The target is CMP-binding-factor 1 from Staphylococcus.

Target sequence: MRNIENLNPGDSVDHFFLVHKATQGVTAQGKDYMTLHLQDKSGEIEAKFWTATKNDMATIKPEEIVHVKGDIINYRGNKQMKVNQIRLATTEDQLKTEQFVDGALYHRQKYKKRFLIIC

Starting minibinder sequence: QTLFDRLVDEAYEEFMPKGFNAEEYIDEGKTAVAFGDSNGNFLIIKADGTVTKAKADELDEKTLEELIKVASKSVRKVLKKALKKKRAAQ

Predicted structure:
């Protein structure tokens, strides 16, 4: 539905993303959570998964494709995603990493490699 | 770091794990933050550092209108219900 660049506070997401970065945190009250950087071809958004379990932290890693149900909020002037539900994509979803990366960057890398070989 | 920023950060860590969503809105020309859930419970932090707990039905019409512009779907539903009720009582 919506690319990351077009998401606004108040929007909901129910869509696949590529995990660029995943880190663990602990609140002052001792609650474990995850901070994710999720991307698609249009950009990247920081996401908080406040109800992450130990299994989630062990399995949700960079370069994984995830299905996320969440809400877009504005926190301290920046849009952020609140993750409500998340799972790893499976082979049945038939997704590839290239679907979530900038096509213009991909083309530049491809042409740069070809020119170096010729030259 | 201002008192406002610290209060918002502390509330964020406390309430987001409890199913609240956080929304920035404009209150009398200044940024305020509301933490709201789908049951109509709100914590509001204003620029002057005041912290108020409120039910959706206790929010004034102007505040309801501002929050509806930015709220997530579940919280927006509760806010719209409260606004409709408040307008019907006029």
């Amino acid at each position: 539905m919506r690319n990351i660049e077009n998401l606004n506070p108040g929007d909901s997401v129910d869509h696949f993303f590529l995990v660029h970065k995943a880190t663990q945190g602990v609140t002052a009250q001792g609650k474990d959570y995850m901070t994710l950087h999720l991307q698609d071809k249009s950009g990247e958004i920081e996401a908080k998964f406040w109800t992450a379990t130990k299994n989630d932290m062990a399995t949700i890693k960079p370069e994984e494709i995830v299905h996320v149900k969440g809400d877009i909020i504005n926190y301290r002037g920046n849009k952020q995603m609140k993750v409500n539900q998340i799972r790893l994509a499976t082979t049945e979803d038939q997704l590839k990493t290239e679907q979530f990366v900038d096509g213009a960057l991909y083309h530049r890398q491809k042409y740069k490699k070809r020119f170096l070989i010729i030259c | 770091q201002t008192l406002f920023d610290r209060l918002v950060d502390e509330a964020y860590e406390e309430f987001m794990p409890k199913g609240f969503n956080a929304e920035e809105y404009i209150d009398e020309g200044k940024t305020a933050v509301a933490f709201g859930d789908s049951n109509g419970n709100f914590l509001i932090i204003k620029a002057d550092g005041t912290v108020t707990k409120a039910k959706a039905d206790e929010l004034d019409e102007k505040t309801l209108e501002e929050l509806i512009k930015v709220a997530s779907k579940s919280v927006r539903k509760v806010l719209k219900k409260a606004l409709k009720k408040k307008r019907a009582a006029q």

All structures and binding changes here are computational predictions, and none has been checked by measurement.

## Variant 1

Problem: Binder Ala22, in the first strand, grazes target Ile73 and Asn74. Binder Lys73, in the third helix, grazes target Gly10 and Ser12. What does A22L/K73P do to the starting design?

Solution: Predicted affinity decreases sharply, and no reliable pose emerges. Proline may disturb the helix, though the two mutations cannot be separated here. The starting design remains the incumbent.

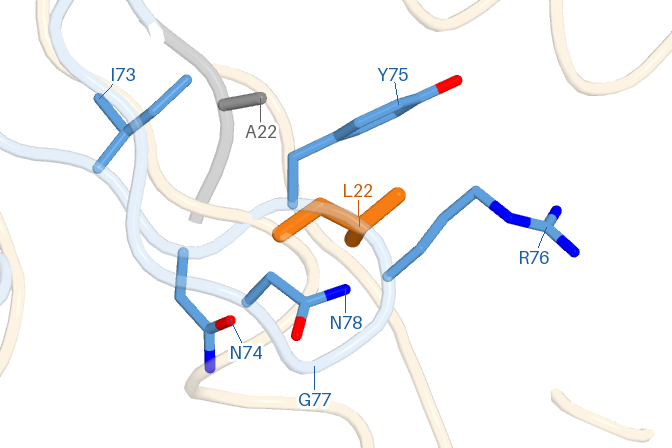
A22L is overlaid on the earlier pose near target Ile73, Asn74 and Tyr75, with the old side chain gray, the new one orange and target residues blue. The close-ups each come from a single predicted structure, whose polar contacts are dashed; the description keeps to bonds found in a majority of the models.

## Variant 2

Problem: Binder Ala22 lightly touches target Ile73 and Asn74, while binder strand residues Val33 and Thr52 make no lasting target contact. How does A22L/V33A/T52S compare?

Solution: It is far inferior by the score and has no dependable pose. Valine and threonine favor strands, so replacing them may weaken the fold, but leucine could also be responsible. The incumbent stays.

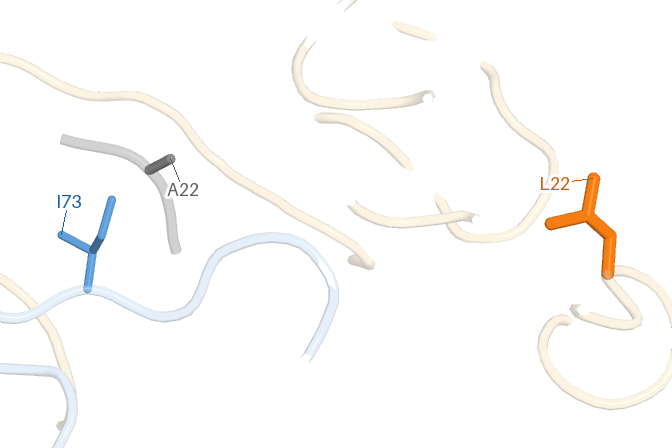
A22L is overlaid on the earlier pose beside target Ile73.

## Variant 3

Problem: In the binder's loops, Gly19 brushes target Lys82 and Ser72 rests against target Asp71. What follows from G19W/S72H?

Solution: The predicted effect is strongly negative, with the binding mode uncertain. Both mutations put rings in place of small residues and may crowd the loops. Neither is kept.

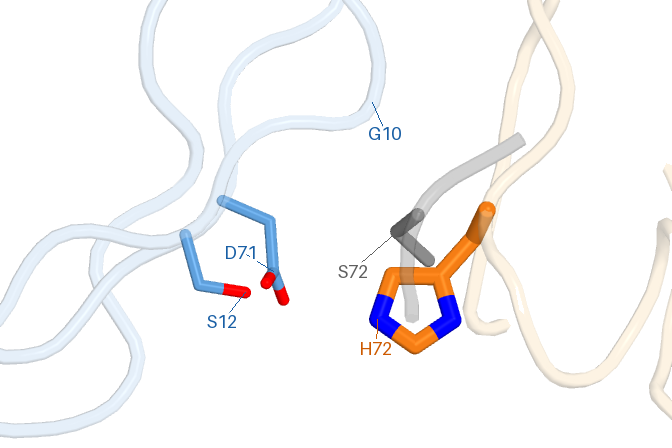
S72H is shown with target Gly10, Ser12 and Asp71.

## Variant 4

Problem: Binder Asn21, in the first strand, hydrogen-bonds to target Asp71 and Lys82 and lies against target Ile73. Binder Ser72 contacts target Asp71. How does N21S/S72T fare?

Solution: Predicted affinity increases, and this variant becomes the incumbent. Ser21 loses both hydrogen bonds and only skims target Ile73 and Lys82, while Thr72 keeps the contact with target Asp71. These contacts do not explain the gain, and neither mutation can be credited alone.

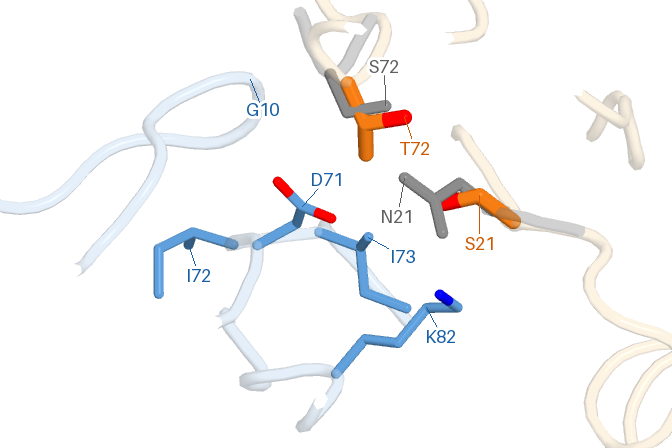
N21S and S72T are shown with target Asp71, Ile73 and Lys82.

## Variant 5

Problem: Binder Glu14, in the first helix, just reaches target Gln29, and binder loop residue Phe20 just reaches target Lys82. What is the effect of E14G/F20I?

Solution: The pair is expected to reduce affinity greatly, and no trustworthy pose is found. Glycine may loosen the helix, or isoleucine may fit the loop poorly. The incumbent holds.

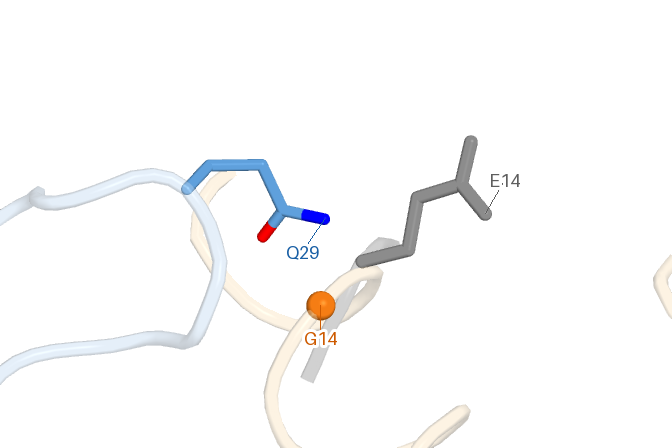
E14G is shown beside target Gln29.

## Variant 6

Problem: In the binder's first helix, Tyr12 sits against target Trp50 and Tyr75 and hydrogen-bonds to target Gln80. Binder Met16 lies on target Trp50 and Lys82. What does Y12F/M16S change?

Solution: The variant is inferior by the score and is not kept. Phe12 contacts target Lys48, Trp50, Ile73, Tyr75 and Gln80 but cannot form the hydrogen bond. Ser16 touches and hydrogen-bonds to target Trp50 but loses target Lys82.

The pose also shifts. Binder Val8 meets target Arg76, and binder Ala22 gains contact with target Tyr75 and a backbone hydrogen bond to target Asn74. Meanwhile, target Arg76 loses its packing with binder Asp5, its salt bridge to binder Asp9 and its backbone hydrogen bond to binder Glu24. These losses plausibly outweigh the gains.

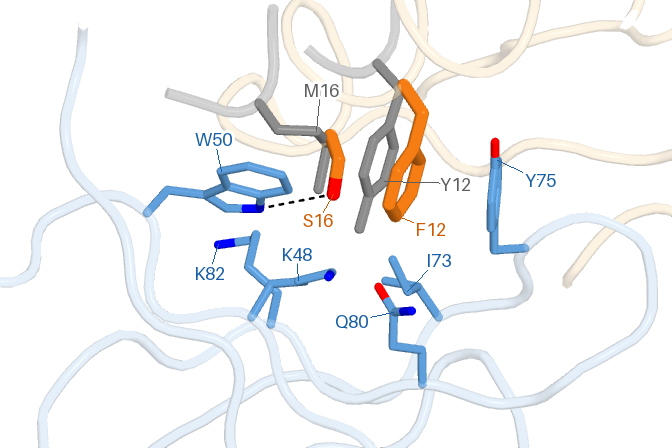
Y12F and M16S are shown with target Trp50, Tyr75, Gln80 and Lys82.

## Variant 7

Problem: Binder Tyr12 contacts target Trp50, Tyr75 and Gln80, and binder Glu13 hydrogen-bonds to the backbone of target Ala28. How does Y12W/E13Q perform?

Solution: Predicted affinity decreases steeply, and the binder cannot be placed reliably. Tryptophan may be too large for the tyrosine's site, although glutamine may contribute. Both mutations are dropped.

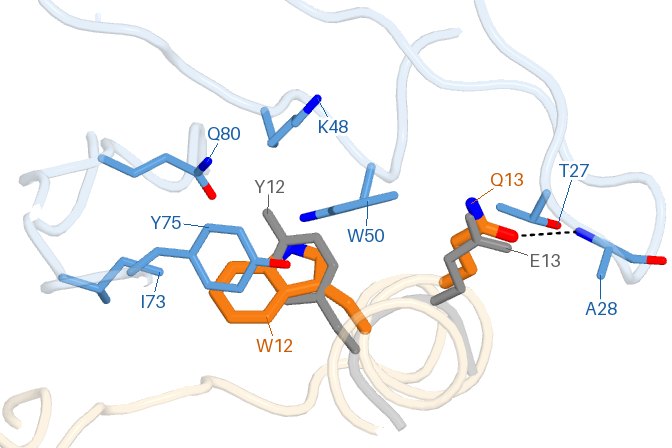
Y12W and E13Q are shown with target Ala28, Trp50, Tyr75 and Gln80.

## Variant 8

Problem: Binder Glu14 grazes target Gln29, and binder loop residue Ala71 grazes target Gly10. What happens with E14K/A71E?

Solution: The predicted effect is negative and large, with no convincing pose. One mutation reverses a charge and the other adds one, but such faint original contacts do not explain the loss. The incumbent is unchanged.

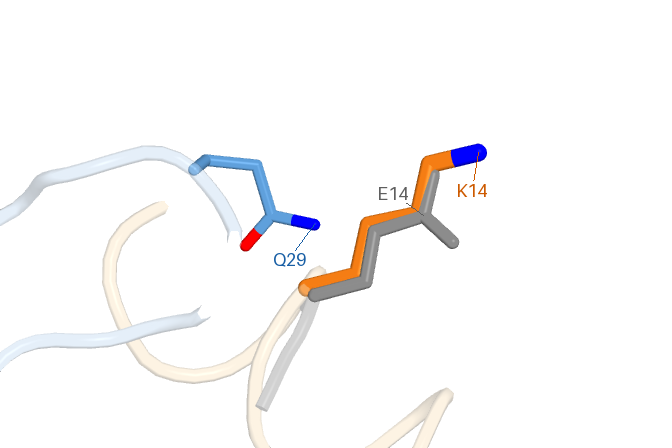
E14K is shown beside target Gln29.

## Variant 9

Problem: Binder Glu14 has marginal contact with target Gln29, while binder Met16 rests on target Trp50 and Lys82. What does E14L/M16E do?

Solution: This variant is far inferior by the score, lacks a credible pose and is discarded. A carboxylate probably suits the face of target Trp50 less well than methionine does. However, all three variants replacing binder Glu14 so far have fared badly, so that position may matter too.

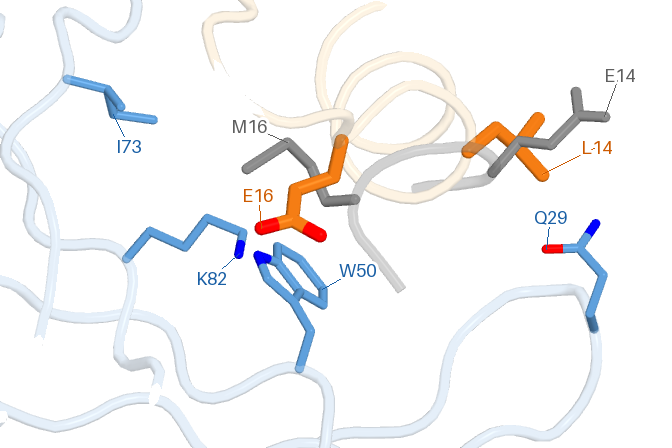
E14L and M16E are shown with target Gln29, Trp50 and Lys82.

## Variant 10

Problem: Binder Glu23, in the first strand, brushes target Ile73, and binder Thr72 lies against target Asp71. How does E23T/T72H compare?

Solution: It is expected to reduce affinity substantially, and its pose is unresolved. Histidine at binder position 72 has now accompanied two large losses, suggesting limited room, though it is never tested alone. The incumbent stands.

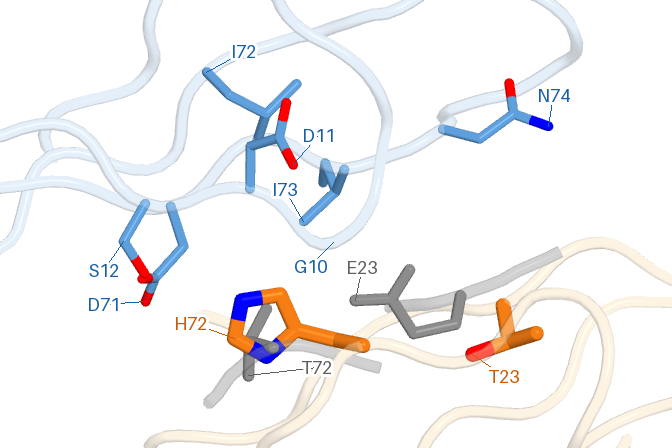
E23T and T72H are shown with target Asp71, Ile73 and Asn74.

## Variant 11

Problem: Binder Asp9, in the first helix, hydrogen-bonds to target Tyr75 and forms a salt bridge with target Arg76. Binder Thr72 contacts target Asp71. What results from D9Y/T72K?

Solution: Predicted affinity decreases greatly, leaving no reliable pose. Tyrosine cannot supply the salt bridge, and lysine may be too long for its site despite the nearby acid. Neither is carried forward.

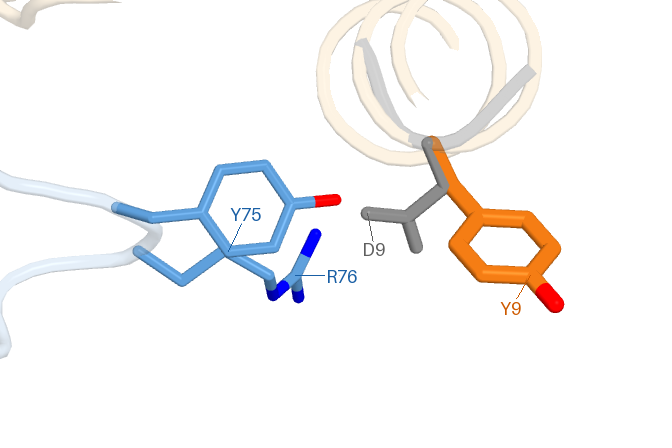
D9Y is overlaid on the earlier pose near target Tyr75 and Arg76.

## Variant 12

Problem: Binder Ala22 skims target Ile73 and Asn74, while binder loop residues Lys18 and Leu59 have no persistent target contact. What is the effect of K18N/A22L/L59I?

Solution: The predicted effect is positive, and all three mutations enter the incumbent. Leu22 now rests against target Tyr75, while Asn18 and Ile59 still make no lasting contact. Hydrophobic packing on the ring is a plausible contributor, though it is not isolated. The earlier losses with A22L may therefore reflect its partner mutations or the absence of N21S/S72T.

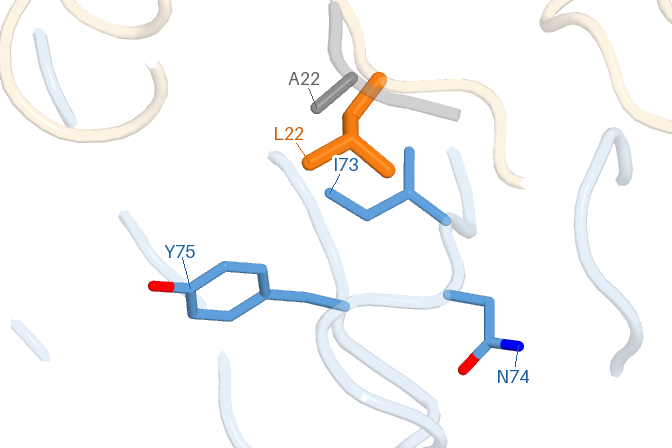
A22L is shown with target Ile73, Asn74 and Tyr75.

## Variant 13

Problem: Binder Glu24, in the first strand, lies against and hydrogen-bonds to target Asn74. Binder Asp5, in the first helix, grazes target Arg76, and binder Lys73 grazes target Ser12. How does D5E/E24F/K73F fare?

Solution: It is far inferior by the score, with no dependable binding mode. Phenylalanine cannot replace the hydrogen bond from binder Glu24, which is one possible cause among three mutations. The incumbent remains.

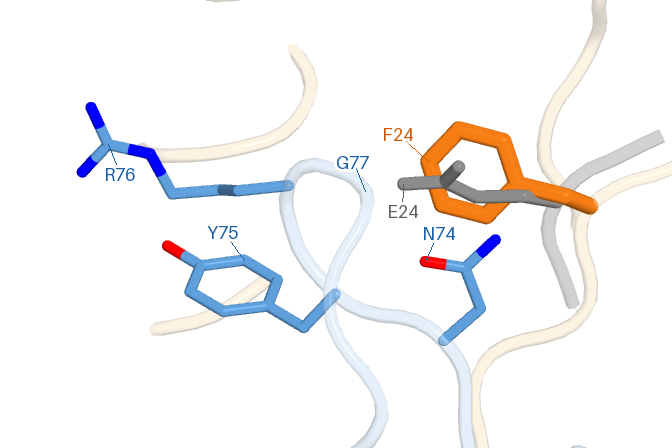
E24F is shown with target Asn74, Tyr75, Arg76 and Gly77.

## Variant 14

Problem: Binder Asp5 brushes target Arg76, and binder Glu24 hydrogen-bonds to target Asn74. Binder Tyr12 nestles against target Trp50, Tyr75 and Gln80, hydrogen-bonding to the last. What does D5E/Y12F/E24W do?

Solution: The combination is expected to reduce affinity sharply and yields no trustworthy pose, so it is set aside. Losing both the tyrosine hydroxyl and the glutamate carboxylate may cost polar anchors. D5E accompanies both aromatic replacements of binder Glu24 and could share the blame.

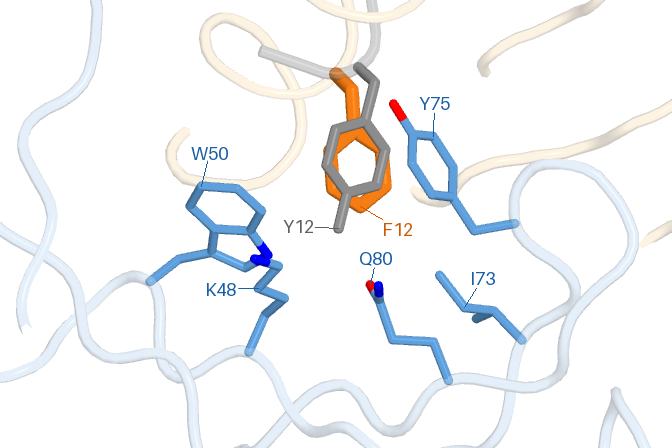
Y12F is shown with target Trp50, Tyr75 and Gln80.

## Variant 15

Problem: Binder loop residue Pro17 rests on target Trp50, binder Ser21 skims target Ile73 and Lys82, and binder Thr72 contacts target Asp71. What follows from P17I/S21A/T72I?

Solution: The predicted effect is strongly negative, and the pose is uncertain. Removing proline may relax the loop at target Trp50, while isoleucine offers no hydroxyl beside target Asp71. The incumbent is retained.

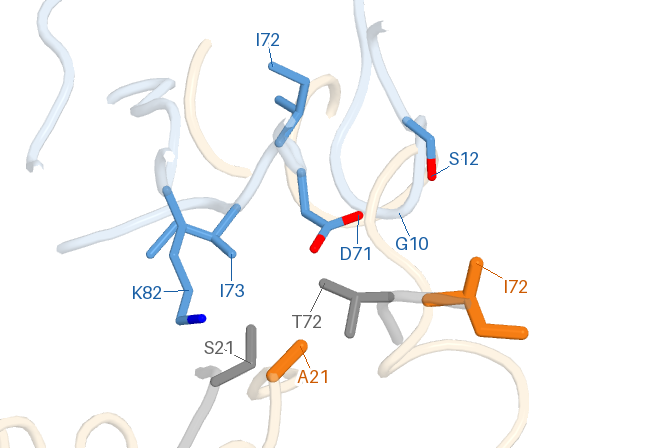
S21A and T72I are overlaid on the earlier pose near target Asp71, Ile73 and Lys82.

## Variant 16

Problem: Binder Glu13 now only grazes target Thr27 and Gln29, and binder Ile26, in the first strand, makes no lasting target contact. How does E13M/I26P compare?

Solution: Predicted affinity increases greatly, and this variant becomes the incumbent. Met13 settles against target Tyr33 and Trp50, while Pro26 still has no lasting contact. Binder Glu24 trades its hydrogen bond to target Asn74 for one to the backbone of target Gly77 and gains contact with target Tyr75. Binder Val70 also meets target Pro9. A flexible, nonpolar methionine probably suits the two aromatic rings, though proline may help indirectly.

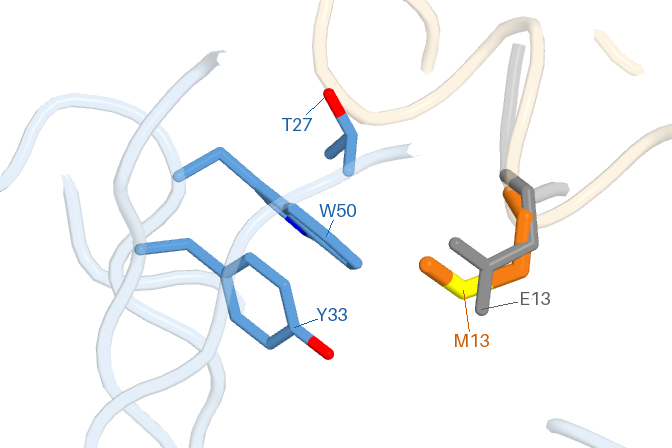
E13M is shown with target Thr27, Tyr33 and Trp50.

## What this target favors

Variant 16 is the best overall, carrying E13M/K18N/N21S/A22L/I26P/L59I/S72T. It is far superior to the start by the score, and its interface is predicted with confidence.

Final sequence: QTLFDRLVDEAYMEFMPNGFSLEEYPDEGKTAVAFGDSNGNFLIIKADGTVTKAKADEIDEKTLEELIKVATKSVRKVLKKALKKKRAAQ

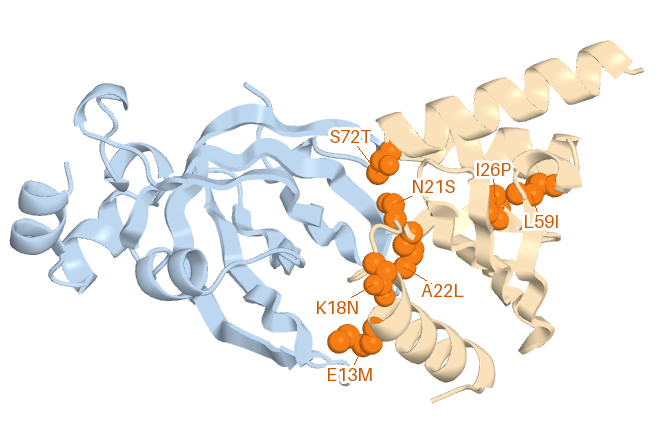
The whole final complex shows the target in pale blue and the binder in pale orange, with side chains that differ from the start as orange spheres.

The predictions favor nonpolar cover for the target's aromatic residues. Binder Met13, Met16 and Pro17 gather around target Trp50, with Met13 also reaching target Tyr33, and binder Leu22 lies on target Tyr75. Binder Tyr12 spans target Trp50 and Tyr75 while hydrogen-bonding to target Gln80.

They also favor acidic residues near target Arg76. Binder Asp5 and Asp9 form salt bridges with it, and binder Glu24 hydrogen-bonds to the backbone of target Arg76 and Gly77. Binder Val70 and the binder's own Arg76 hydrogen-bond to the backbone of target Gly10, while a small hydroxyl-bearing residue at binder position 72 suits target Asp71.

Since every variant combines mutations, the cautions are tentative. The predictions disfavor replacing binder Asp9, Tyr12, Glu14 or Pro17, placing serine or glutamate at position 16, introducing aromatic residues at position 24, and using histidine, lysine or isoleucine at position 72.